The starting design was a minibinder of 63 residues, two helices joined by a loop, set against a CBS domain-containing protein from Oxalobacteraceae. All structures and binding outcomes described here were computed, not measured.

Target sequence: MDKPISTLMSPDVTTVRADDTIEAVGATLRSSGLTFVPVVDAPGDTVLGIISAEDIVRFEGAKRDPASVRAWEICSYKPVEVTADASACDVARLMVERQVHHVVVMDEDSLVGVVSSLDYVKEFIK

Starting binder sequence: MKYEDMTAEELFEAYKKAYKEYLRALRRAAKKGEFESFEVVEAENKADEIFKQFVQQYVEENQ

Folding the sequences together gives this model.
């Protein structure tokens, strides 16, 4: 796969706000079928981090009220970021090397997409 | 050598299954307060192995 990562990513990025409750985040993941979602901060939509299905599962084990906890409280703050022109092959290699299942795609300082390991496999299914 | 014989579609189904099993293991461990249990590590490693095989066989070879 020698094409830009932008060709595999979803350009219509579903995000959640830092102040969204974990109840709302969980509903967004379920309704969209996504395995993770970027968390953005209100001014300028800065990417704070991501919340994954793993994060929701871990939250469930903590027995906290999902209506009283906000996305910024549990998100992973240092997501792996790649540029939109990065090679899809190089990004897949990076995901293997860093042992991550998700990356965020940036164009300069703007969030333009998200990619999961499942997106790569879907590309080859015909 | 089992994964090396799989088509891309078979690896996708195997990866989906392994990832679901990883989330189930994580949920069991979370209920016990044992987020880094051996069961969780093994399940994640299995899913990661399948993805690594897919990358080597279908992503890198199609450069």
């Amino acid at each position: 796969m020698d094409k830009p990562i932008s060709t595999l990513m979803s350009p219509d990025v579903t995000t959640v706000r830092a102040d969204d409750t974990i109840e709302a985040v969980g509903a967004t993941l379920r309704s969209s079928g996504l395995t993770f979602v970027p968390v953005v901060d209100a001014p300028g939509d800065t990417v704070l981090g991501i919340i994954s299905a793993e994060d929701i599962v871990r939250f469930e084990g903590a027995k906290r009220d999902p209506a009283s906890v906000r996305a910024w409280e549990i998100c992973s703050y240092k997501p792996v970021e790649v540029t939109a022109d990065a090679s899809a092959c190089d990004v897949a290699r990076l995901m293997v090397e860093r042992q991550v299942h998700h990356v965020v795609v940036m164009d300069e300082d703007s969030l333009v997409g998200v990619v999961s390991s499942l997106d790569y496999v879907k590309e080859f299914i015909k | 050598m089992k994964y090396e014989d799989m088509t891309a579609e078979e690896l996708f189904e195997a990866y989906k299954k392994a990832y679901k099993e990883y989330l189930r293991a994580l949920r069991r461990a979370a209920k016990k307060g044992e987020f880094e249990s051996f069961e969780v590590v093994e399940a994640e490693n299995k899913a990661d192995e399948i993805f690594k095989q897919f990358v080597q066989q279908y992503v890198e070879e199609n450069q």

On the binder's first helix, Ala8, Phe12 and Tyr15 covered the largely hydrophobic target stretch from Ser117 to Ile125. Further along, binder Tyr19, Tyr22, Leu23, Leu26 and Arg27 met the target helix carrying Glu54, Val57 and Arg58, as did Phe35 from the binder's loop. The second helix ran back past target His101, laying binder Phe51, Lys52 and Val55 around target Val96, and binder Phe54 and Tyr58 against target Phe124. Each mutant was made from the best design so far, called the template, and compared with it.

## Mutant 1: A29G

Checked in silico, A29G looked like a wash. Neither alanine nor glycine at this first-helix position kept a lasting contact with the target. A backbone hydrogen bond appeared far away, between binder Asn62 and target Asp2, without evident benefit. The starting design remained the template.

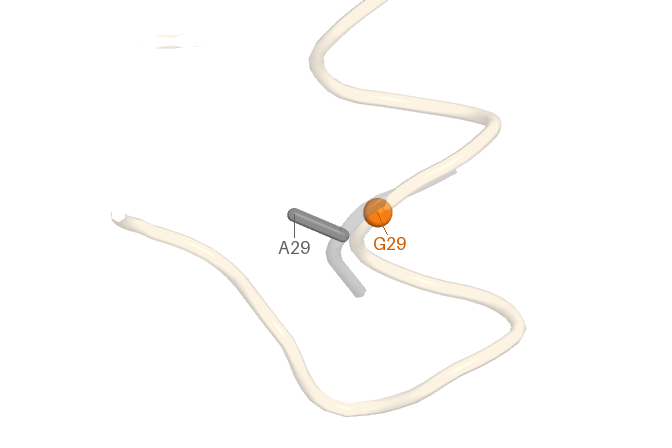
A29G is shown with the old side chain gray and the new one orange; target residues, blue in close-ups, are too distant to be drawn here. Dashes in these pictures mark polar contacts in a single prediction; the description keeps to bonds found in a majority of the models.

## Mutant 2: Y15K/Y22D

Y15K/Y22D was predicted to render the binder far less potent than the template. On the first helix, Tyr15 had hydrogen-bonded to target Ser117 and rested on Leu118, while Tyr22 had lain against target Glu54. The mutant could not be placed reliably. Losing both rings and bringing an aspartate near a glutamate were plausible causes, but the two changes were not separated.

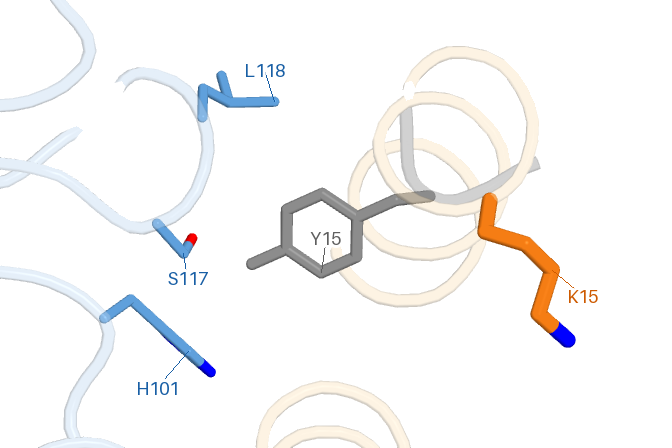
Y15K is laid onto the template's pose beside target His101, Ser117 and Leu118.

## Mutant 3: D48Y/F54V

The computed outcome of D48Y/F54V was no real difference in binding. On the second helix, Tyr48 kept the aspartate's hydrogen bond to target His101, leaned on Gln99 and His101, and added hydrogen bonds to the target backbone at Gln99 and Val100. Binder Phe54 had touched target Tyr120, Val121 and Phe124, whereas valine reached only Val121. A gain may have offset a loss, or neither mattered much. Neither change was kept.

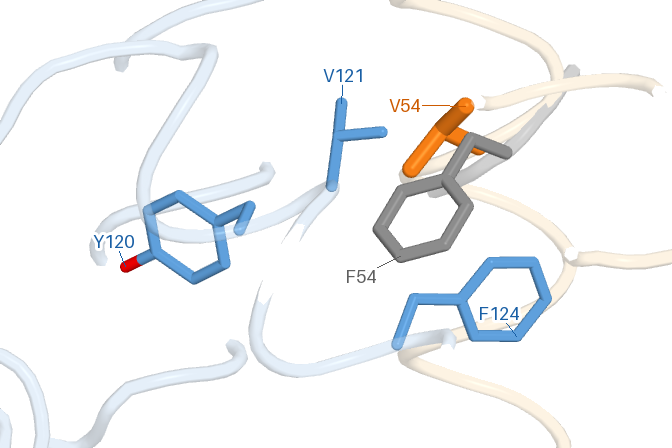
F54V is shown with target Tyr120, Val121 and Phe124.

## Mutant 4: F54L

For F54L, the predicted affinity came back flat. Leucine held none of the phenylalanine's contacts steadily. Elsewhere, binder Phe12 traded target Lys122 and Ile125 for Phe124, binder Lys16 reached target Val121, and binder Tyr19 left target His101. The ring at binder position 54 therefore seemed dispensable in this template, perhaps because neighbours could cover the same patch.

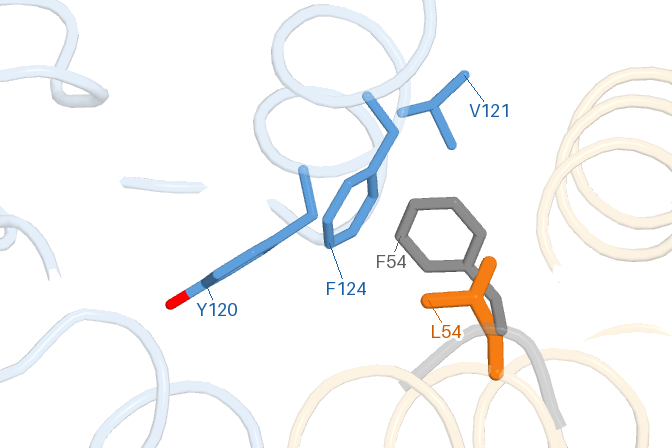
F54L is shown facing target Tyr120, Val121 and Phe124.

## Mutant 5: E44K/F54L

Grafting E44K/F54L onto the template left its modelled grip about the same. On the second helix, Lys44 gave up the glutamate's contact with target His101, and Leu54 touched only target Val121. Binder Tyr15 and Tyr22 gained hydrogen bonds to target His101 and Glu54, respectively. Since F54L alone had been neutral, the charge reversal also appeared to cost little here.

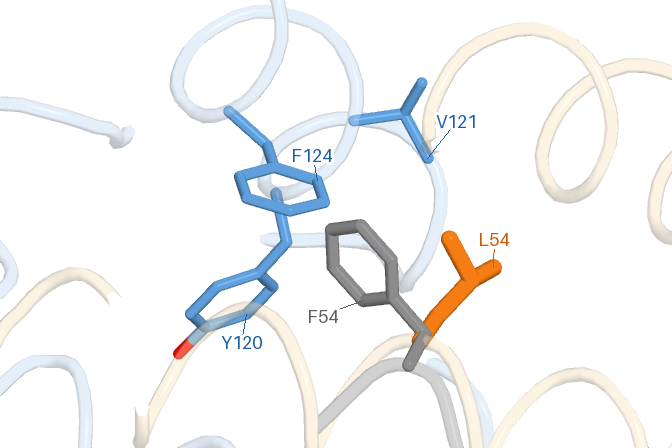
The F54L change of this pair is shown with target Tyr120, Val121 and Phe124.

## Mutant 6: F54M

With F54M present, the binder's hold was expected to stay level. Methionine, long, flexible and nonpolar, reached target Tyr120, Val121 and Phe124 just as phenylalanine had. Keeping those contacts did no better than losing them with leucine, which suggested that they contributed little. The template was still the starting design.

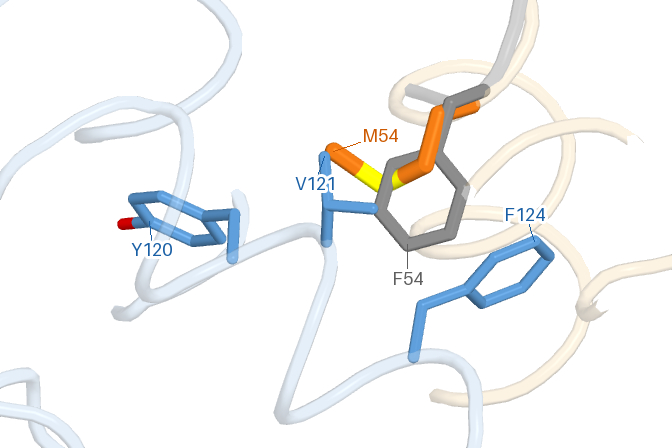
F54M is shown against target Tyr120, Val121 and Phe124.

## Mutant 7: K52F

In silico, K52F looked like a downgrade. Lys52, on the binder's second helix, had rested against target Val96, and the mutant gave no trustworthy pose to compare. Lysine can lend its hydrocarbon stem to a nonpolar neighbour while its charged tip stays in water. A rigid ring may have suited that role poorly, and the change was dropped.

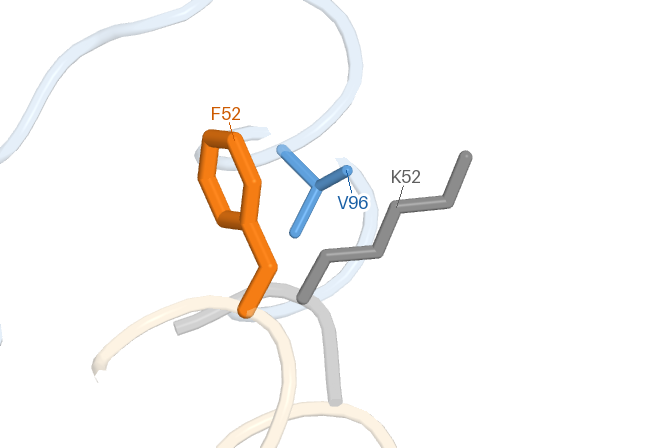
K52F is shown beside target Val96.

## Mutant 8: Y15E/K16F

Y15E/K16F was predicted to leave the binder about as potent as the template. On the first helix, Glu15 lost the tyrosine's hydrogen bond and only grazed target Ser117 and Leu118. Next door, binder Phe16 settled onto target Leu118, which the lysine had hardly reached. The new ring may have compensated for the lost one, although neither change was tested alone. The pair was not carried forward.

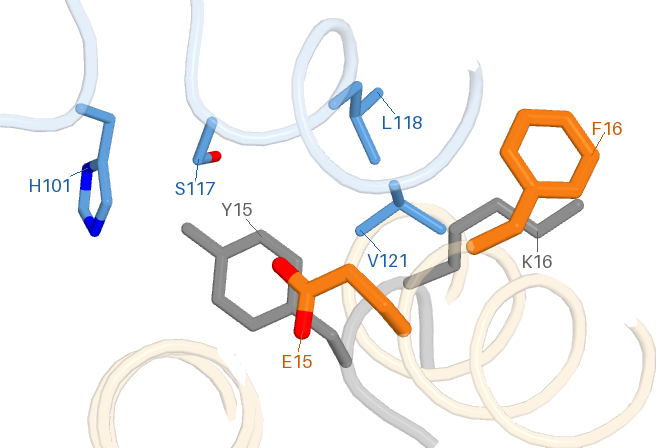
Y15E/K16F is shown with target His101, Ser117, Leu118 and Val121.

## Mutant 9: F51V/Y58L

The modelled outcome of F51V/Y58L was a large loss of binding. Binder Phe51 had spanned target Val96, Ser117 and Tyr120, bridging two target helices, and binder Tyr58 had met target Phe124. No dependable pose emerged for the mutant. The smaller side chains probably left gaps beneath the second helix, but each one's share of the loss was unknown.

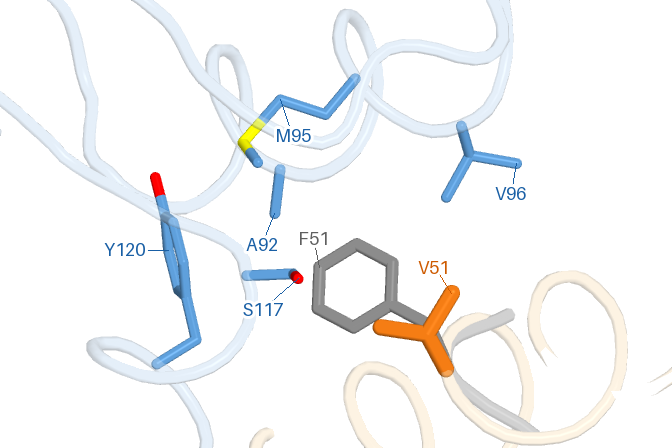
F51V is laid onto the template's pose among target Ala92, Met95, Val96, Ser117 and Tyr120.

## Mutant 10: E44R/N62W

The affinity prediction for E44R/N62W read flat. Binder Arg44 lost the glutamate's contact with target His101, as lysine had. At the end of the second helix, Trp62 replaced a backbone hydrogen bond to target Met1 with packing against target Met1, Lys3 and Phe124. The added surface brought the pair no net advantage, and the template stood.

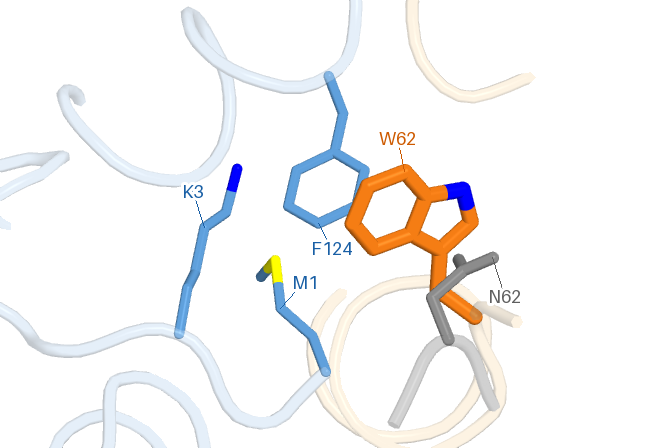
N62W is shown with target Met1, Lys3 and Phe124.

## Mutant 11: F35P

Grafting F35P onto the template greatly improved its predicted grip. In the binder's loop, Phe35 had leaned on target Arg58; with proline there, the backbone hydrogen-bonded to that arginine instead. Proline restricts backbone motion and may have held a carbonyl ready for the arginine's side chain. The far end adjusted too: binder Glu9 reached target Phe124, binder Phe12 moved from target Lys122 and Ile125 to Tyr120 and Phe124, and binder Phe54 left target Val121. This mutant became the template.

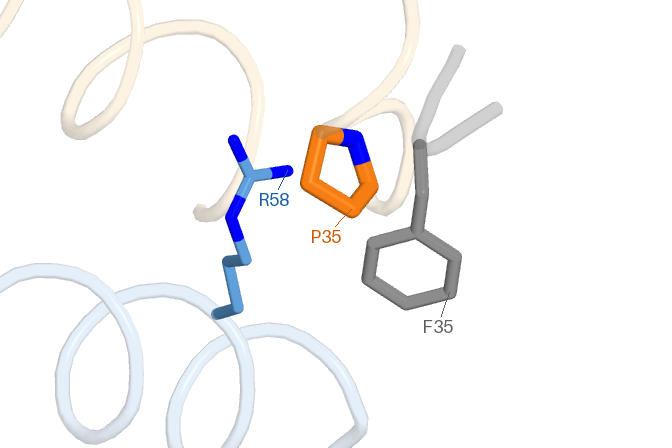
F35P is shown beside target Arg58.

## Mutant 12: F12Q/Y15A

With F12Q/Y15A present, the binder's hold was expected to loosen sharply. Binder Phe12 had nestled among target Leu118, Tyr120, Val121 and Phe124, whereas glutamine offered only a hydrogen bond to the Phe124 backbone. Binder Ala15 lost the tyrosine's contacts with target Ser117 and Leu118 and merely brushed Val121 and Ile125. The pose shifted, and binder Tyr19 lost its hydrogen bond to target Glu54. Removing both rings apparently unseated the first helix from this hydrophobic patch, and the pair was discarded.

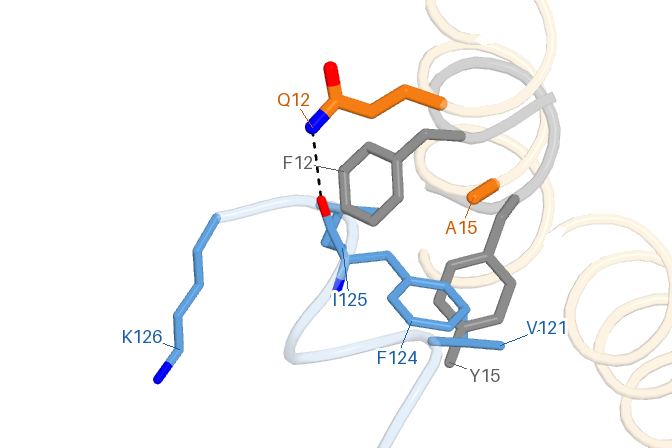
F12Q/Y15A is shown with the old binder laid onto the new pose, near target Val121, Phe124, Ile125 and Lys126.

## Mutant 13: P35M/F54Y

Checked computationally, P35M/F54Y looked like a major downgrade. In the template, binder Pro35 had made the backbone hydrogen bond to target Arg58, and binder Phe54 had touched target Tyr120 and Phe124. The mutant's placement was too uncertain to read. Losing proline was the likelier cause, given the earlier tolerance at binder position 54, but tyrosine was never tested alone and its hydroxyl could also have fitted badly. The F35P template was retained.

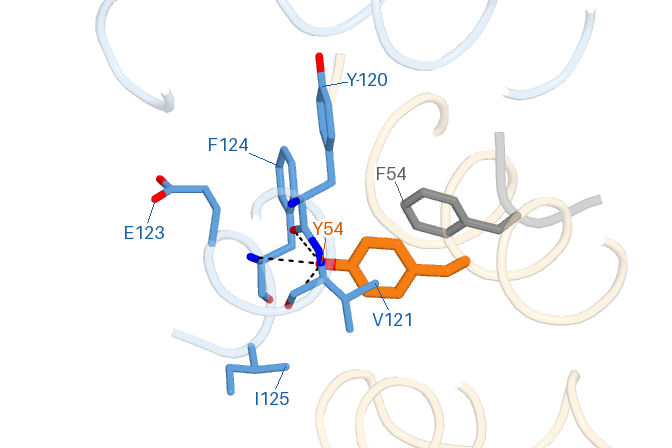
F54Y is shown with target Tyr120, Val121, Glu123, Phe124 and Ile125.

## Mutant 14: E13K/L23M

E13K/L23M was predicted to render the binder more potent than the template. Both changes lay on the first helix. Met23 kept the leucine's contact with target Glu54 and extended to target Ala53, a small nonpolar surface within reach of a longer, unbranched chain. Binder position 13 made no persistent contact as glutamate or lysine, though its charge could have influenced helix stability or longer-range attraction. Neither change could be credited alone, and both joined F35P in the new template.

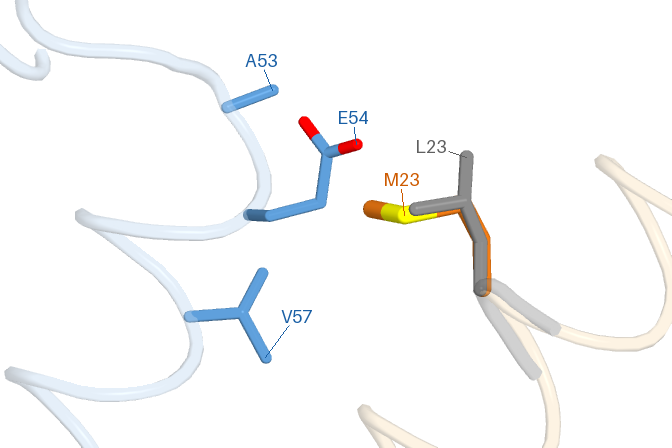
L23M is shown with target Ala53, Glu54 and Val57.

## Mutant 15: R28E/G33F

The computed outcome of R28E/G33F was essentially unaltered binding. Position 28, on the binder's first helix, engaged the target with neither charge. In the loop, Gly33 had only skimmed target Gly61, while Phe33 lay against target Gly61 and Lys63. That peripheral surface may have offered a ring little burial, and neither change was kept.

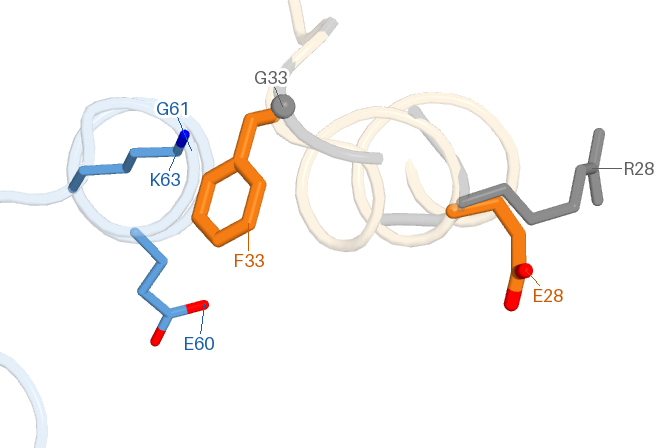
R28E/G33F is shown with target Glu60, Gly61 and Lys63.

## Mutant 16: Y22W/V55F

For Y22W/V55F, the predicted affinity came back steeply down. In this template, binder Tyr22 lay on target Glu54 and hydrogen-bonded to Arg58, while binder Val55 fitted against target Ala92, Arg93 and Val96. The mutant found no convincing pose. Tryptophan lacks the tyrosine's hydroxyl, and phenylalanine may have overfilled the valine's site, so either or both could have been responsible.

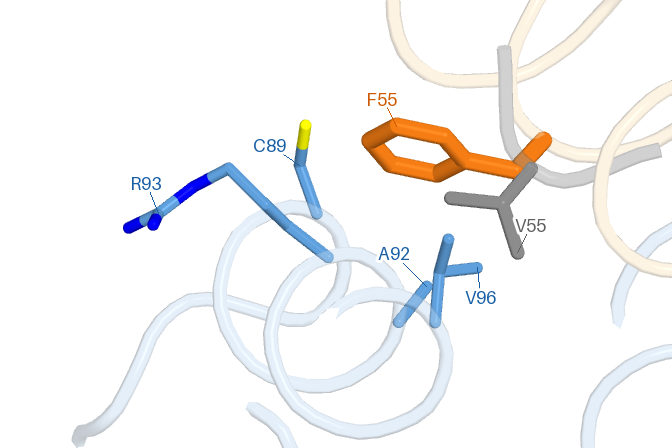
V55F is shown with target Cys89, Ala92, Arg93 and Val96.

## Mutant 17: E44R/V55E

Grafting E44R/V55E onto the template greatly loosened its modelled grip. Binder Glu44 had by now formed a salt bridge with target Arg58, and arginine put a like charge there instead. Binder Glu55 kept the valine's contacts and added a salt bridge to target Arg93, while binder Val59 lost touch with that arginine.

Charge repulsion and the cost of placing a carboxylate against target Ala92 and Val96 were both plausible causes. E44R had been tolerated in mutant 10, but that template lacked the Glu44 salt bridge, so any penalty probably depended on context. The pair was not kept.

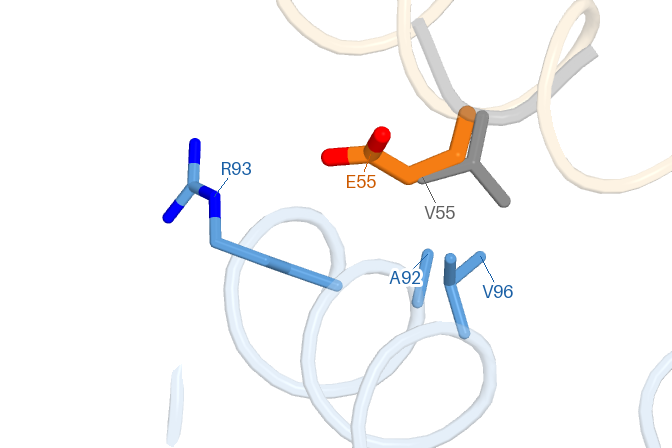
V55E is shown with target Ala92, Arg93 and Val96.

## The final design

The best design overall was mutant 14, carrying E13K/L23M/F35P. It was predicted to bind far better than the starting design, and its interface was modelled with confidence.

Final binder sequence: MKYEDMTAEELFKAYKKAYKEYMRALRRAAKKGEPESFEVVEAENKADEIFKQFVQQYVEENQ

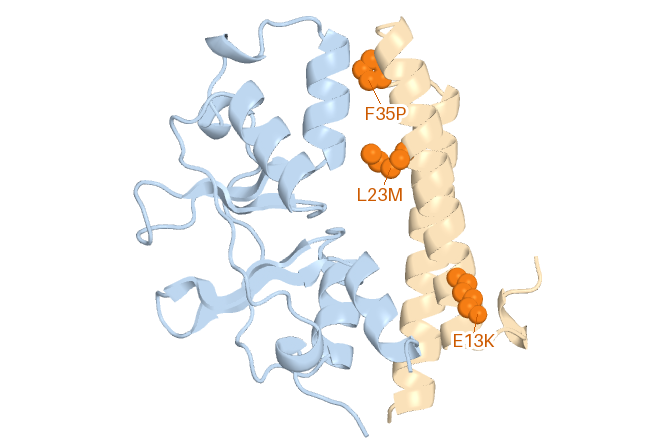
The whole final complex is shown with the target pale blue, the binder pale orange and the side chains of E13K/L23M/F35P as orange spheres.

## What the target wants from a binder

Around target Arg58, the predictions favored hydrogen-bond acceptors and negative charge: the binder's backbone at Pro35, the hydroxyl of Tyr22 and the carboxylate of Glu44. Proline was the only change shown to help by itself. Nearby, binder Tyr19, Met23 and Leu26 supplied aromatic and aliphatic packing along the target helix bearing Ala53, Glu54 and Val57, with Met23 favored in company with Lys13.

On the target surface from Ser117 to Phe124, the predictions favored aromatic cover from binder Phe12, Tyr15, Phe51 and Tyr58, although a ring at binder position 16 may substitute for Tyr15. Against target Ala92 and Val96, they favored a compact nonpolar residue such as binder Val55, with lysine preferred to phenylalanine at position 52. Apart from Lys52, these preferences were inferred from paired changes.

The predictions argued against removing aromatic rings in pairs and against replacing Pro35. They also cautioned against bulk or charge at binder position 55, aspartate or tryptophan at 22, and positive charge at 44 once it faced target Arg58. Binder position 54 accepted several nonpolar side chains in the starting design, and mutants that added rings at binder positions 33, 48 or 62 gained contacts without a predicted gain in binding.